Target, a helix-turn-helix domain protein from Planctomycetota: MPKLSQYLTIKEAAEYLGVSQNTLRNWGRDQKIPMHRNPINGYRLFRKSDLDEILNATGQPVTAKYGTKPR

Starting nanobody, numbered sequentially along the chain: QVQLQESGGGLVQPGGSLRLSCAASGFTSGPAAMGWFRQAPGKEREFVAASLLLLGRTNYADSVKGRFTISTDNAKNTVYLQMNSLNSGDTAVYYCAASSRLRPGLYREGAYDYWGQGTQVTVSS

A model of the two together, with the target as the first chain:
Amino acid sequence: MPKLSQYLTIKEAAEYLGVSQNTLRNWGRDQKIPMHRNPINGYRLFRKSDLDEILNATGQPVTAKYGTKPR
Amino acid sequence: QVQLQESGGGLVQPGGSLRLSCAASGFTSGPAAMGWFRQAPGKEREFVAASLLLLGRTNYADSVKGRFTISTDNAKNTVYLQMNSLNSGDTAVYYCAASSRLRPGLYREGAYDYWGQGTQVTVSS
């Protein structure tokens, strides 16, 4: 949906996860990470809450840094 | 067919150490995440540690943080759990788990596609 403040683009998600954009595209293609498509233009989108829950479960305390404020 | 085989369990005195291994086979491109869970008699299975292999990240339950270390040997498709400073509360069957993808909530059993048979760890004096 149009409220995009909770979604990251491929560039933003790659920076957030610390991986290359190409790596992240491949993971999305292979369904190794949750990915959505913008219904209007088809661009890859990543729900920030999914990425936060992935990072929280595997490497850092719940209060570990986000790339941005928690809104 | 994916299979996980745990080993390294046994009887140990309080304060002792053990190293568990879990060998994975049957993955085409390897797992995205691997984890350890444990279950004591009469209790629910609980999360111990996870390695997010695709991101090179690890997470630990508070009860084992600082005492247990999860590590991997990708050449052998094997994950390890080094357990130090063991106490009676660590007595349980330890299960290896693996997921083919990064999912939210990898501290939950439901996030993992594959499970080993378990290996017993007993801490007694």

All structures and outcomes described here are computed predictions rather than measurements, and real binding may differ.

## Mutant 1

Leu106→Tyr, in the binder's CDR3, scores below the starting design, which remains the template. The leucine only grazes target Ala57, and with tyrosine the complex can no longer be modelled with confidence. A larger, more rigid side chain may be hard to accommodate beside this target loop.

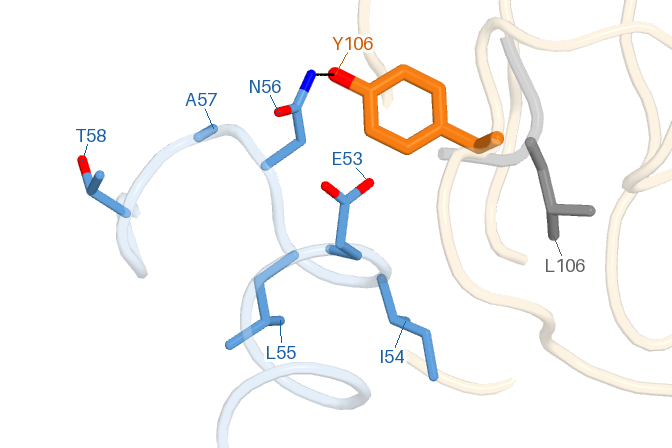
Leu106→Tyr near target Ile54, Ala57 and Thr58, with the old side chain in gray, the new one in orange and target residues in blue. Each close-up shows one of several predicted models, with close polar atoms joined by dashes; the text goes by what most predictions agree on, which may be fewer bonds.

## Mutant 2

With Leu55→Ile in CDR2, computed binding goes down, and the template is kept. The leucine rests against Leu17 and Trp27, hydrophobic residues in the target's helices, whereas the isoleucine mutant has no reliable pose. Isoleucine is equally large and nonpolar but branches closer to the backbone, which suggests that this patch is sensitive to shape.

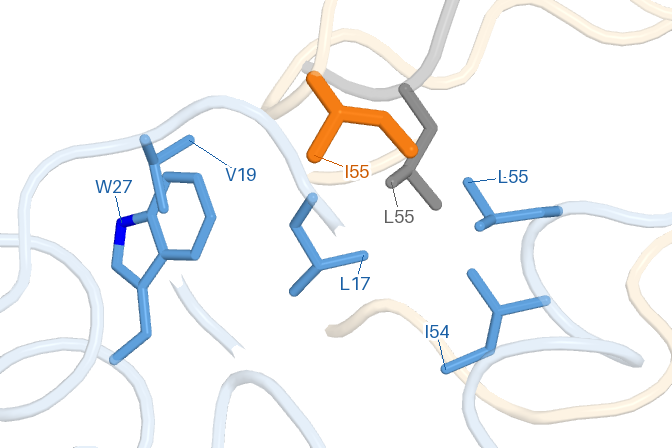
Leu55→Ile beside target Leu17, Trp27, Ile54 and Leu55.

## Mutant 3

Arg57→Glu in CDR2 and Pro104→Phe in CDR3 together score far below the template and are discarded. The arginine lies against target Leu55, and the proline against target Asp50 and Glu53. No dependable binding mode is predicted for the mutant. One mutation reverses a charge, while the other frees a constrained backbone and brings a large ring to an acidic surface; their effects cannot be separated here.

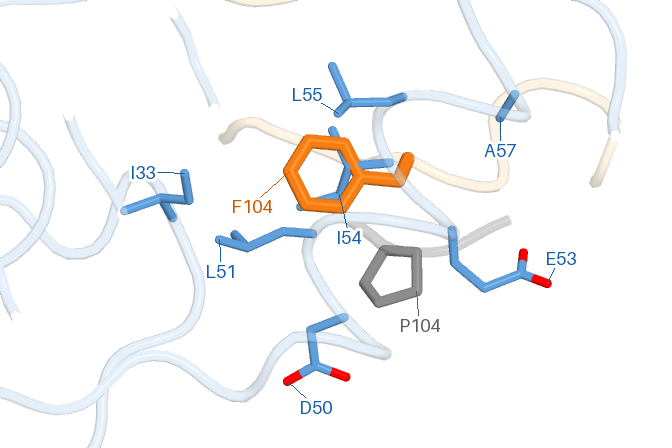
Pro104→Phe, overlaid on the template's pose, near target Asp50, Glu53 and Ile54.

## Mutant 4

Ser100→Gly in CDR3 leaves computed binding essentially unchanged and is not adopted. Both serine and glycine make only marginal contact with target Lys32, so the hydroxyl appears to contribute little.

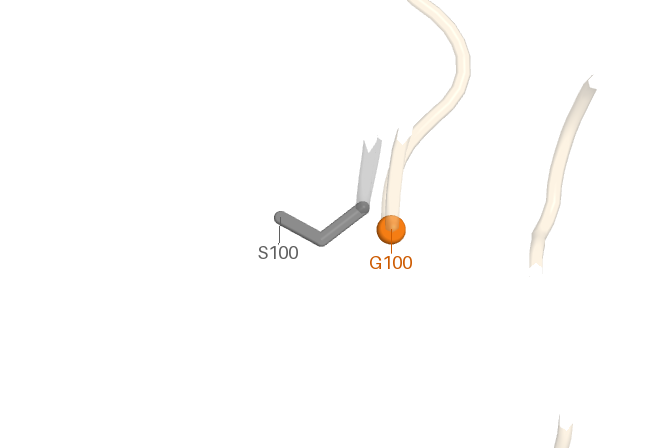
Ser100→Gly, with no target residue near enough to be drawn.

## Mutant 5

Combining Leu52→Asn in CDR2 with Ser100→Gly gives a mutant that scores above the template. Leucine packs against target Ile54, whereas asparagine hydrogen-bonds to that residue's backbone. Gly100 stays peripheral, brushing target Gln31 and Lys32. Since the glycine alone makes no difference, the asparagine is the likelier source of the gain, perhaps because its amide supplies a directional bond that leucine cannot.

The pose also shifts. Binder Ser29 trades its hydrogen bond to target Lys32 for one to Asp30, against which it also packs, and gains a backbone hydrogen bond with Lys32. Binder Asn59 stops packing on target Ala57, and binder Pro104 on target Asp50. The new template carries both mutations.

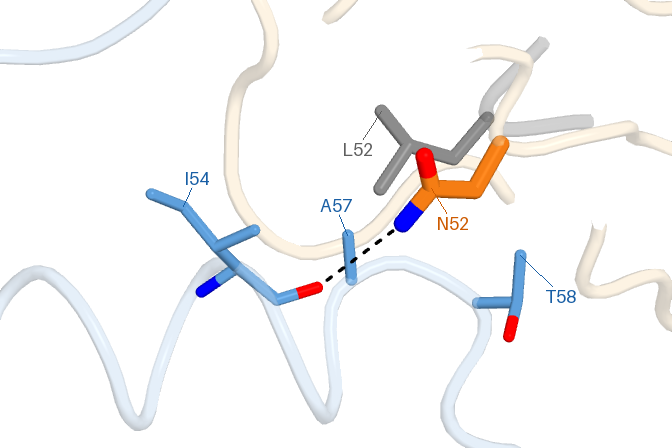
Leu52→Asn beside target Ile54, Ala57 and Thr58.

## Mutant 6

Computed binding drops sharply with the CDR3 pair Arg101→His and Tyr107→Ser, and neither is retained. In the template, the arginine only skims target Gln31 and Lys32, while the tyrosine ring packs against target Gln60. The mutant's placement is uncertain. Losing the broad aromatic surface is a plausible cause, although the histidine may also contribute.

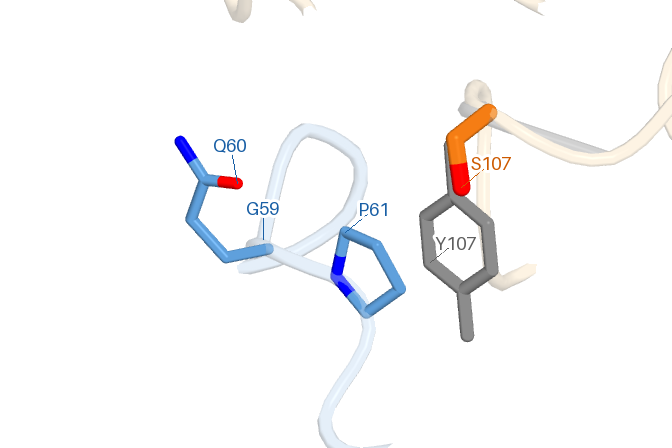
Tyr107→Ser, overlaid on the template's pose, near target Gly59, Gln60 and Pro61.

## Mutant 7

The CDR2 mutation Ala50→Asp scores below the template and is dropped. Alanine lightly touches target Thr58, but aspartate finds no consistent partner on the target. Other contacts disappear as well: the hydrogen bonds from the backbone of binder Gly30 to target Lys32 and from binder Arg57 to the backbone of target Leu55, and the packing of binder Asn59 on target Thr58. An unpaired charge here may disturb the way the loops sit.

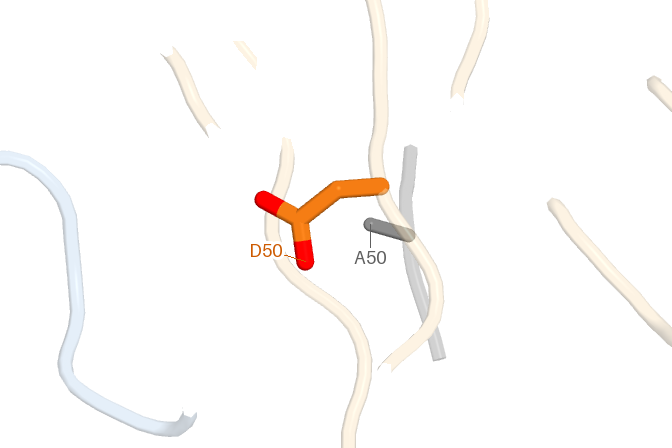
Ala50→Asp, with no target residue within drawing range.

## Mutant 8

When binder Thr58→Ser in CDR2 is paired with Leu102→Gln in CDR3, computed binding goes down, so the template stands. Either residue at binder position 58 makes only slight contact with the target's own Thr58. Gln102 keeps the leucine's main-chain hydrogen bond with target Lys32 and its packing on Ile54, but no longer packs on Ala57. The backbone bond between binder Gly105 and target Ala57 is also lost. A polar side chain may suit this nonpolar spot less well, though the two mutations are not tested apart.

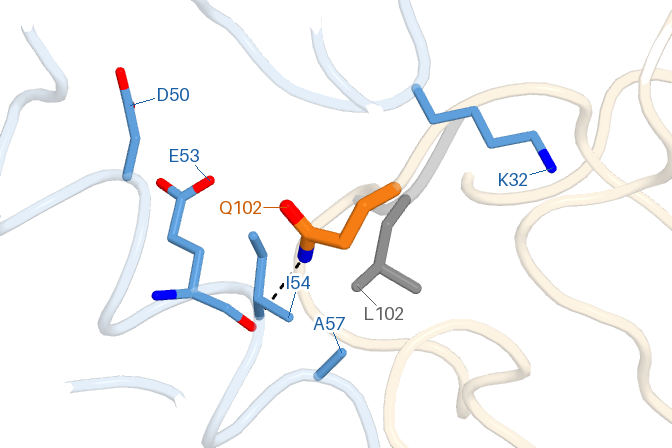
Leu102→Gln among target Lys32, Glu53, Ile54 and Ala57.

## Mutant 9

Ser29→Tyr in CDR1 with Pro104→Ala in CDR3 scores about level with the template, which is unchanged. Tyr29 still packs on target Asp30 and keeps the backbone bond with Lys32, but lacks the serine's hydrogen bond to Asp30. Binder Gly30 loses its backbone bond to target Lys32. Ala104 rests against target Glu53, as the proline does. Unless opposing effects cancel, neither the serine's bond nor the proline ring seems essential.

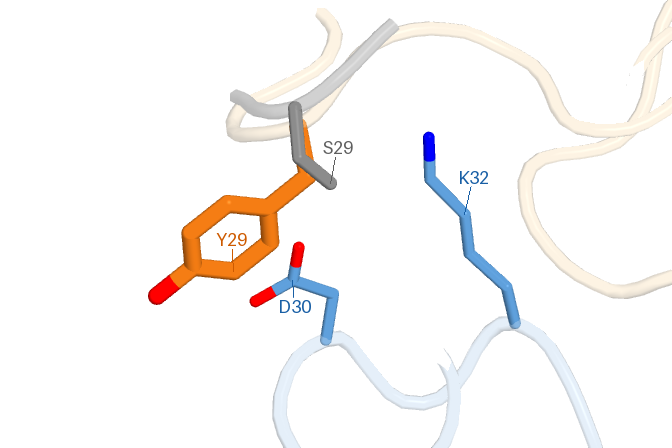
Ser29→Tyr beside target Asp30 and Lys32.

## Mutant 10

Gly30→Ser in CDR1 has no appreciable effect on computed binding and is not carried forward. The serine preserves the glycine's backbone hydrogen bond to target Lys32 and adds a bond through its side chain. However, neighboring binder Ser29 loses its hydrogen bonds to target Asp30 and Lys32, so the gain may simply be offset.

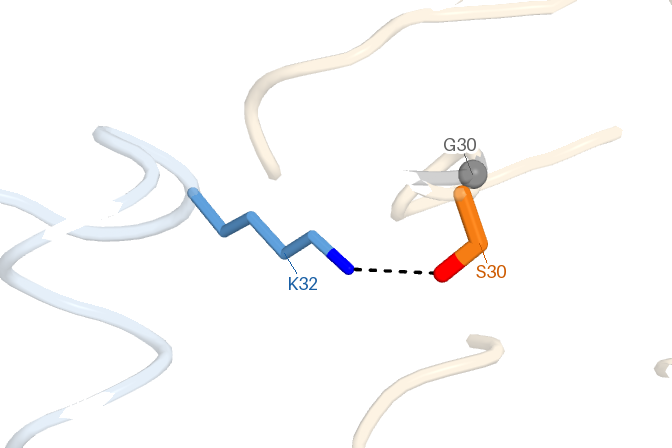
Gly30→Ser beside target Lys32.

## Mutant 11

Leu54→Arg and Thr58→Ser, both in the binder's CDR2, score far below the template and are set aside. Leu54 packs against target Trp27 and Lys32, and binder Thr58 hardly reaches the target. The prediction yields no trustworthy pose for the mutant. Arginine is the more likely cause, since it replaces compact hydrophobic packing with a positive charge near a lysine, but the serine's share is unknown.

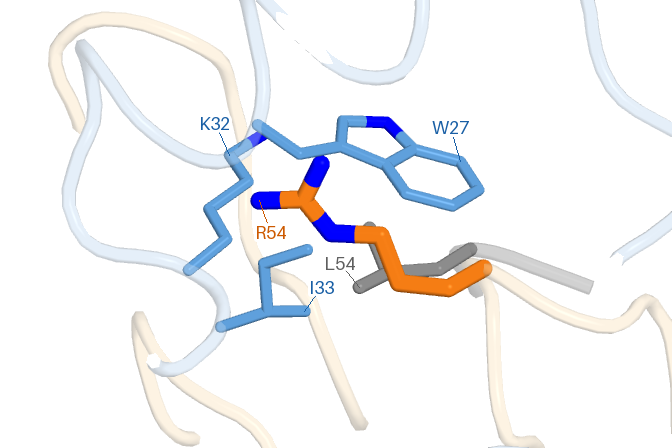
Leu54→Arg, overlaid on the template's pose, near target Trp27, Lys32 and Ile33.

## Mutant 12

With Asn52→Arg in CDR2 and Tyr107→Asp in CDR3, computed binding goes down steeply, and the template is retained. The mutations replace the amide that bonds to the backbone of target Ile54 and the ring that packs on target Gln60. No confident complex emerges. Arginine may be too long for the first site and aspartate too small and polar for the second; either could account for the loss.

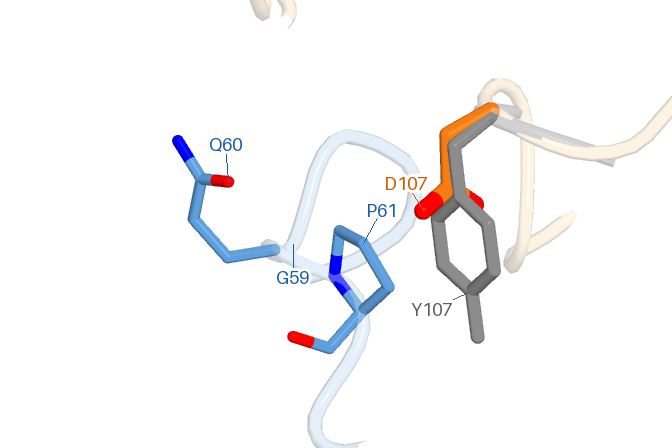
Tyr107→Asp, overlaid on the template's pose, near target Gly59, Gln60 and Pro61.

## Mutant 13

The CDR3 mutant carrying Gly100→Ile and Tyr107→Met scores below the template and is not kept. In the template, Gly100 lies just within reach of target Gln31 and Lys32, and Tyr107 packs on target Gln60; the mutant's contacts cannot be assigned reliably. Flexible methionine may be a poor substitute for a flat ring, and branched isoleucine may strain the loop. Every replacement of Tyr107 so far accompanies a loss, but always alongside a second mutation.

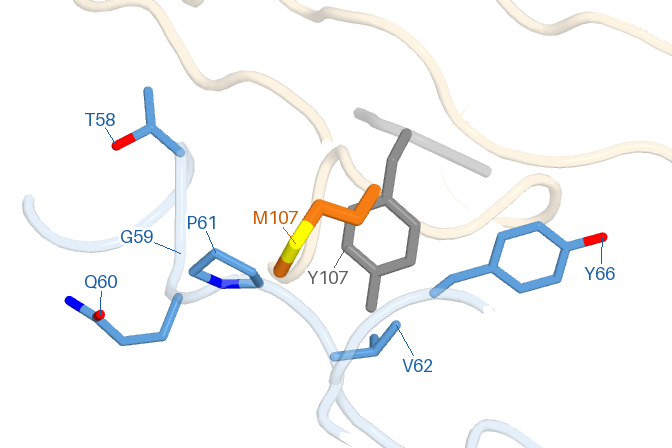
Tyr107→Met near target Gly59, Gln60, Pro61 and Tyr66.

## Mutant 14

Asn59→Tyr in CDR2 lowers computed binding, leaving the template in place. The asparagine packs on target Thr58 and hydrogen-bonds to its backbone. With tyrosine the pose becomes uncertain, possibly because the ring is too bulky to sit so close to the target loop.

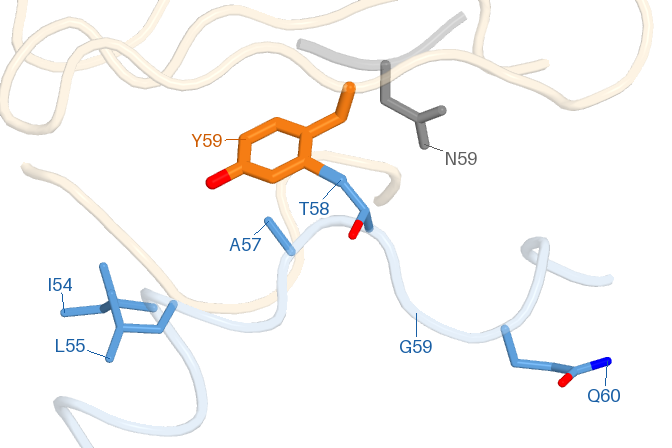
Asn59→Tyr near target Ala57, Thr58, Gly59 and Gln60.

## Mutant 15

Gly56→Ala in CDR2 scores above the template. Neither residue makes a persistent contact with the target, and binder Gly30 loses its backbone hydrogen bond to target Lys32, so the contacts do not explain the gain. Alanine may restrict the flexibility of the loop that presents binder Leu54 and Leu55. The mutation joins the template.

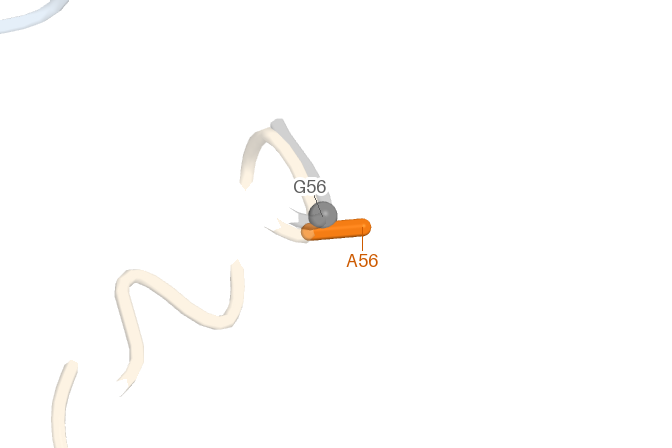
Gly56→Ala, with no target residue close enough to appear.

## Mutant 16

With Arg57→Glu and Asn59→Gly in CDR2, computed binding goes up, and both enter the template. Arg57 hydrogen-bonds to the backbone of target Leu55, whereas glutamate only brushes target Leu55 and Thr58. Glycine likewise gives up the asparagine's hydrogen bond and packing at target Thr58, leaving a faint contact.

These lost interactions do not account for the improvement, and neither mutation can be credited alone. Less bulk may let the target loop settle more easily, which would agree with the result for Tyr59. Glu57 is tolerated here, hinting that Phe104 drives the loss in mutant 3, although the templates differ.

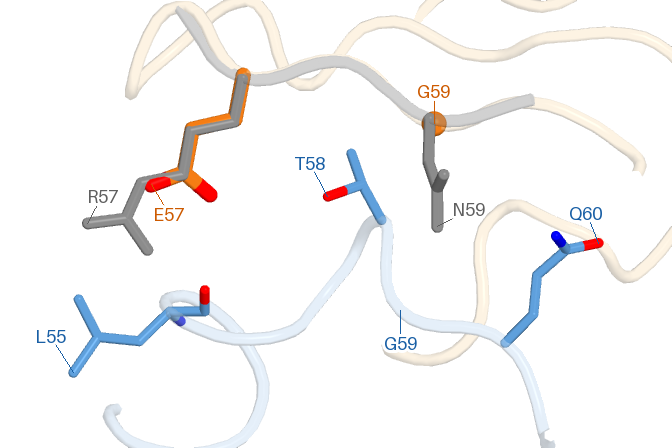
Arg57→Glu and Asn59→Gly near target Leu55, Thr58, Gly59 and Gln60.

## Mutant 17

Leu54→Val in CDR2 scores far below the template and is rejected. The leucine packs against target Trp27 and Lys32, and the valine mutant cannot be placed with confidence. Valine is nonpolar too, but is shorter and branches earlier, so it probably fails to fill the site. Together with the arginine mutant, this suggests that leucine's particular shape matters.

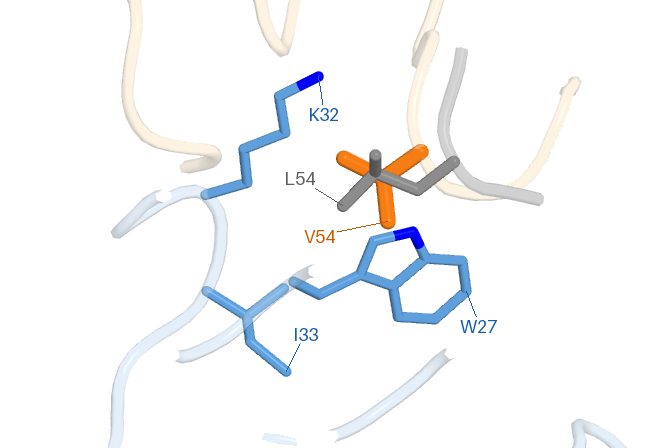
Leu54→Val beside target Trp27, Lys32 and Ile33.

## Mutant 18

Computed binding goes down with Gly100→Glu and Arg103→Ser in CDR3, and the template stays as it is. Gly100 grazes target Gln31 and Lys32, while glutamate grazes only Lys32 and forms no salt bridge. Position 103 remains in slight contact with target Ala57, and binder Ser29 loses its hydrogen bond to target Asp30. These small changes leave the cause unclear.

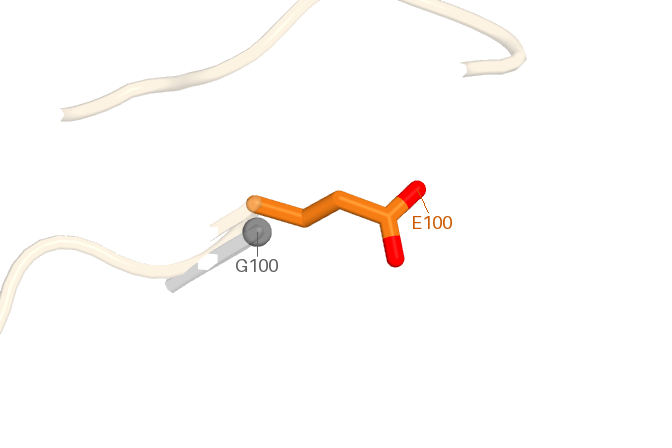
Gly100→Glu, with no target residue near enough to be shown.

## Final design

The best design is mutant 16, which carries Leu52→Asn, Gly56→Ala, Arg57→Glu, Asn59→Gly and Ser100→Gly. It scores far above the starting design, and its interface is predicted with moderate confidence.

Final sequence: QVQLQESGGGLVQPGGSLRLSCAASGFTSGPAAMGWFRQAPGKEREFVAASNLLLAETGYADSVKGRFTISTDNAKNTVYLQMNSLNSGDTAVYYCAASGRLRPGLYREGAYDYWGQGTQVTVSS

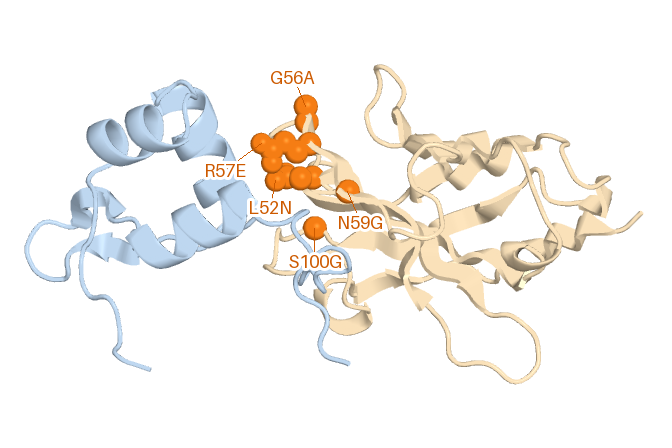
The final complex, with the target in pale blue, the binder in pale orange and the side chains that differ from the start as orange spheres.

The predictions favor a binder that covers the target's hydrophobic helical surface with well-fitted leucines. Binder Leu54 packs on target Trp27 and Lys32, and binder Leu55 on target Trp27, Ile54 and Leu55; even conservative substitutions lower computed binding. Binder Leu102 covers target Ile54 and Ala57, and binder Tyr107 lies against target Gln60 and Pro61. A nonpolar side chain at 102 and an aromatic one at 107 appear preferred, though only double mutants test this.

The target's backbone offers polar anchors: Ile54 bonds to the amide of binder Asn52, Lys32 to the main chain of Leu102, and Ala57 to that of Leu106. The binder's framework also takes part, with Phe47 and the backbone of Tyr60 meeting target Gln60 and Asp62 forming a salt bridge with target Lys65, although none of these is varied.

Elsewhere on the binder, the predictions favor small residues: alanine at 50 and 56, glycine at 59 (together with Glu57), and glycine or serine at 100. Positions 29 and 30 appear tolerant, and an extra hydrogen bond at 30 brings no net gain. They disfavor shortening or reshaping the CDR2 leucines, aspartate at 50, tyrosine at 59 or 106 and, less certainly, phenylalanine at 104 or arginine at 52 or 54.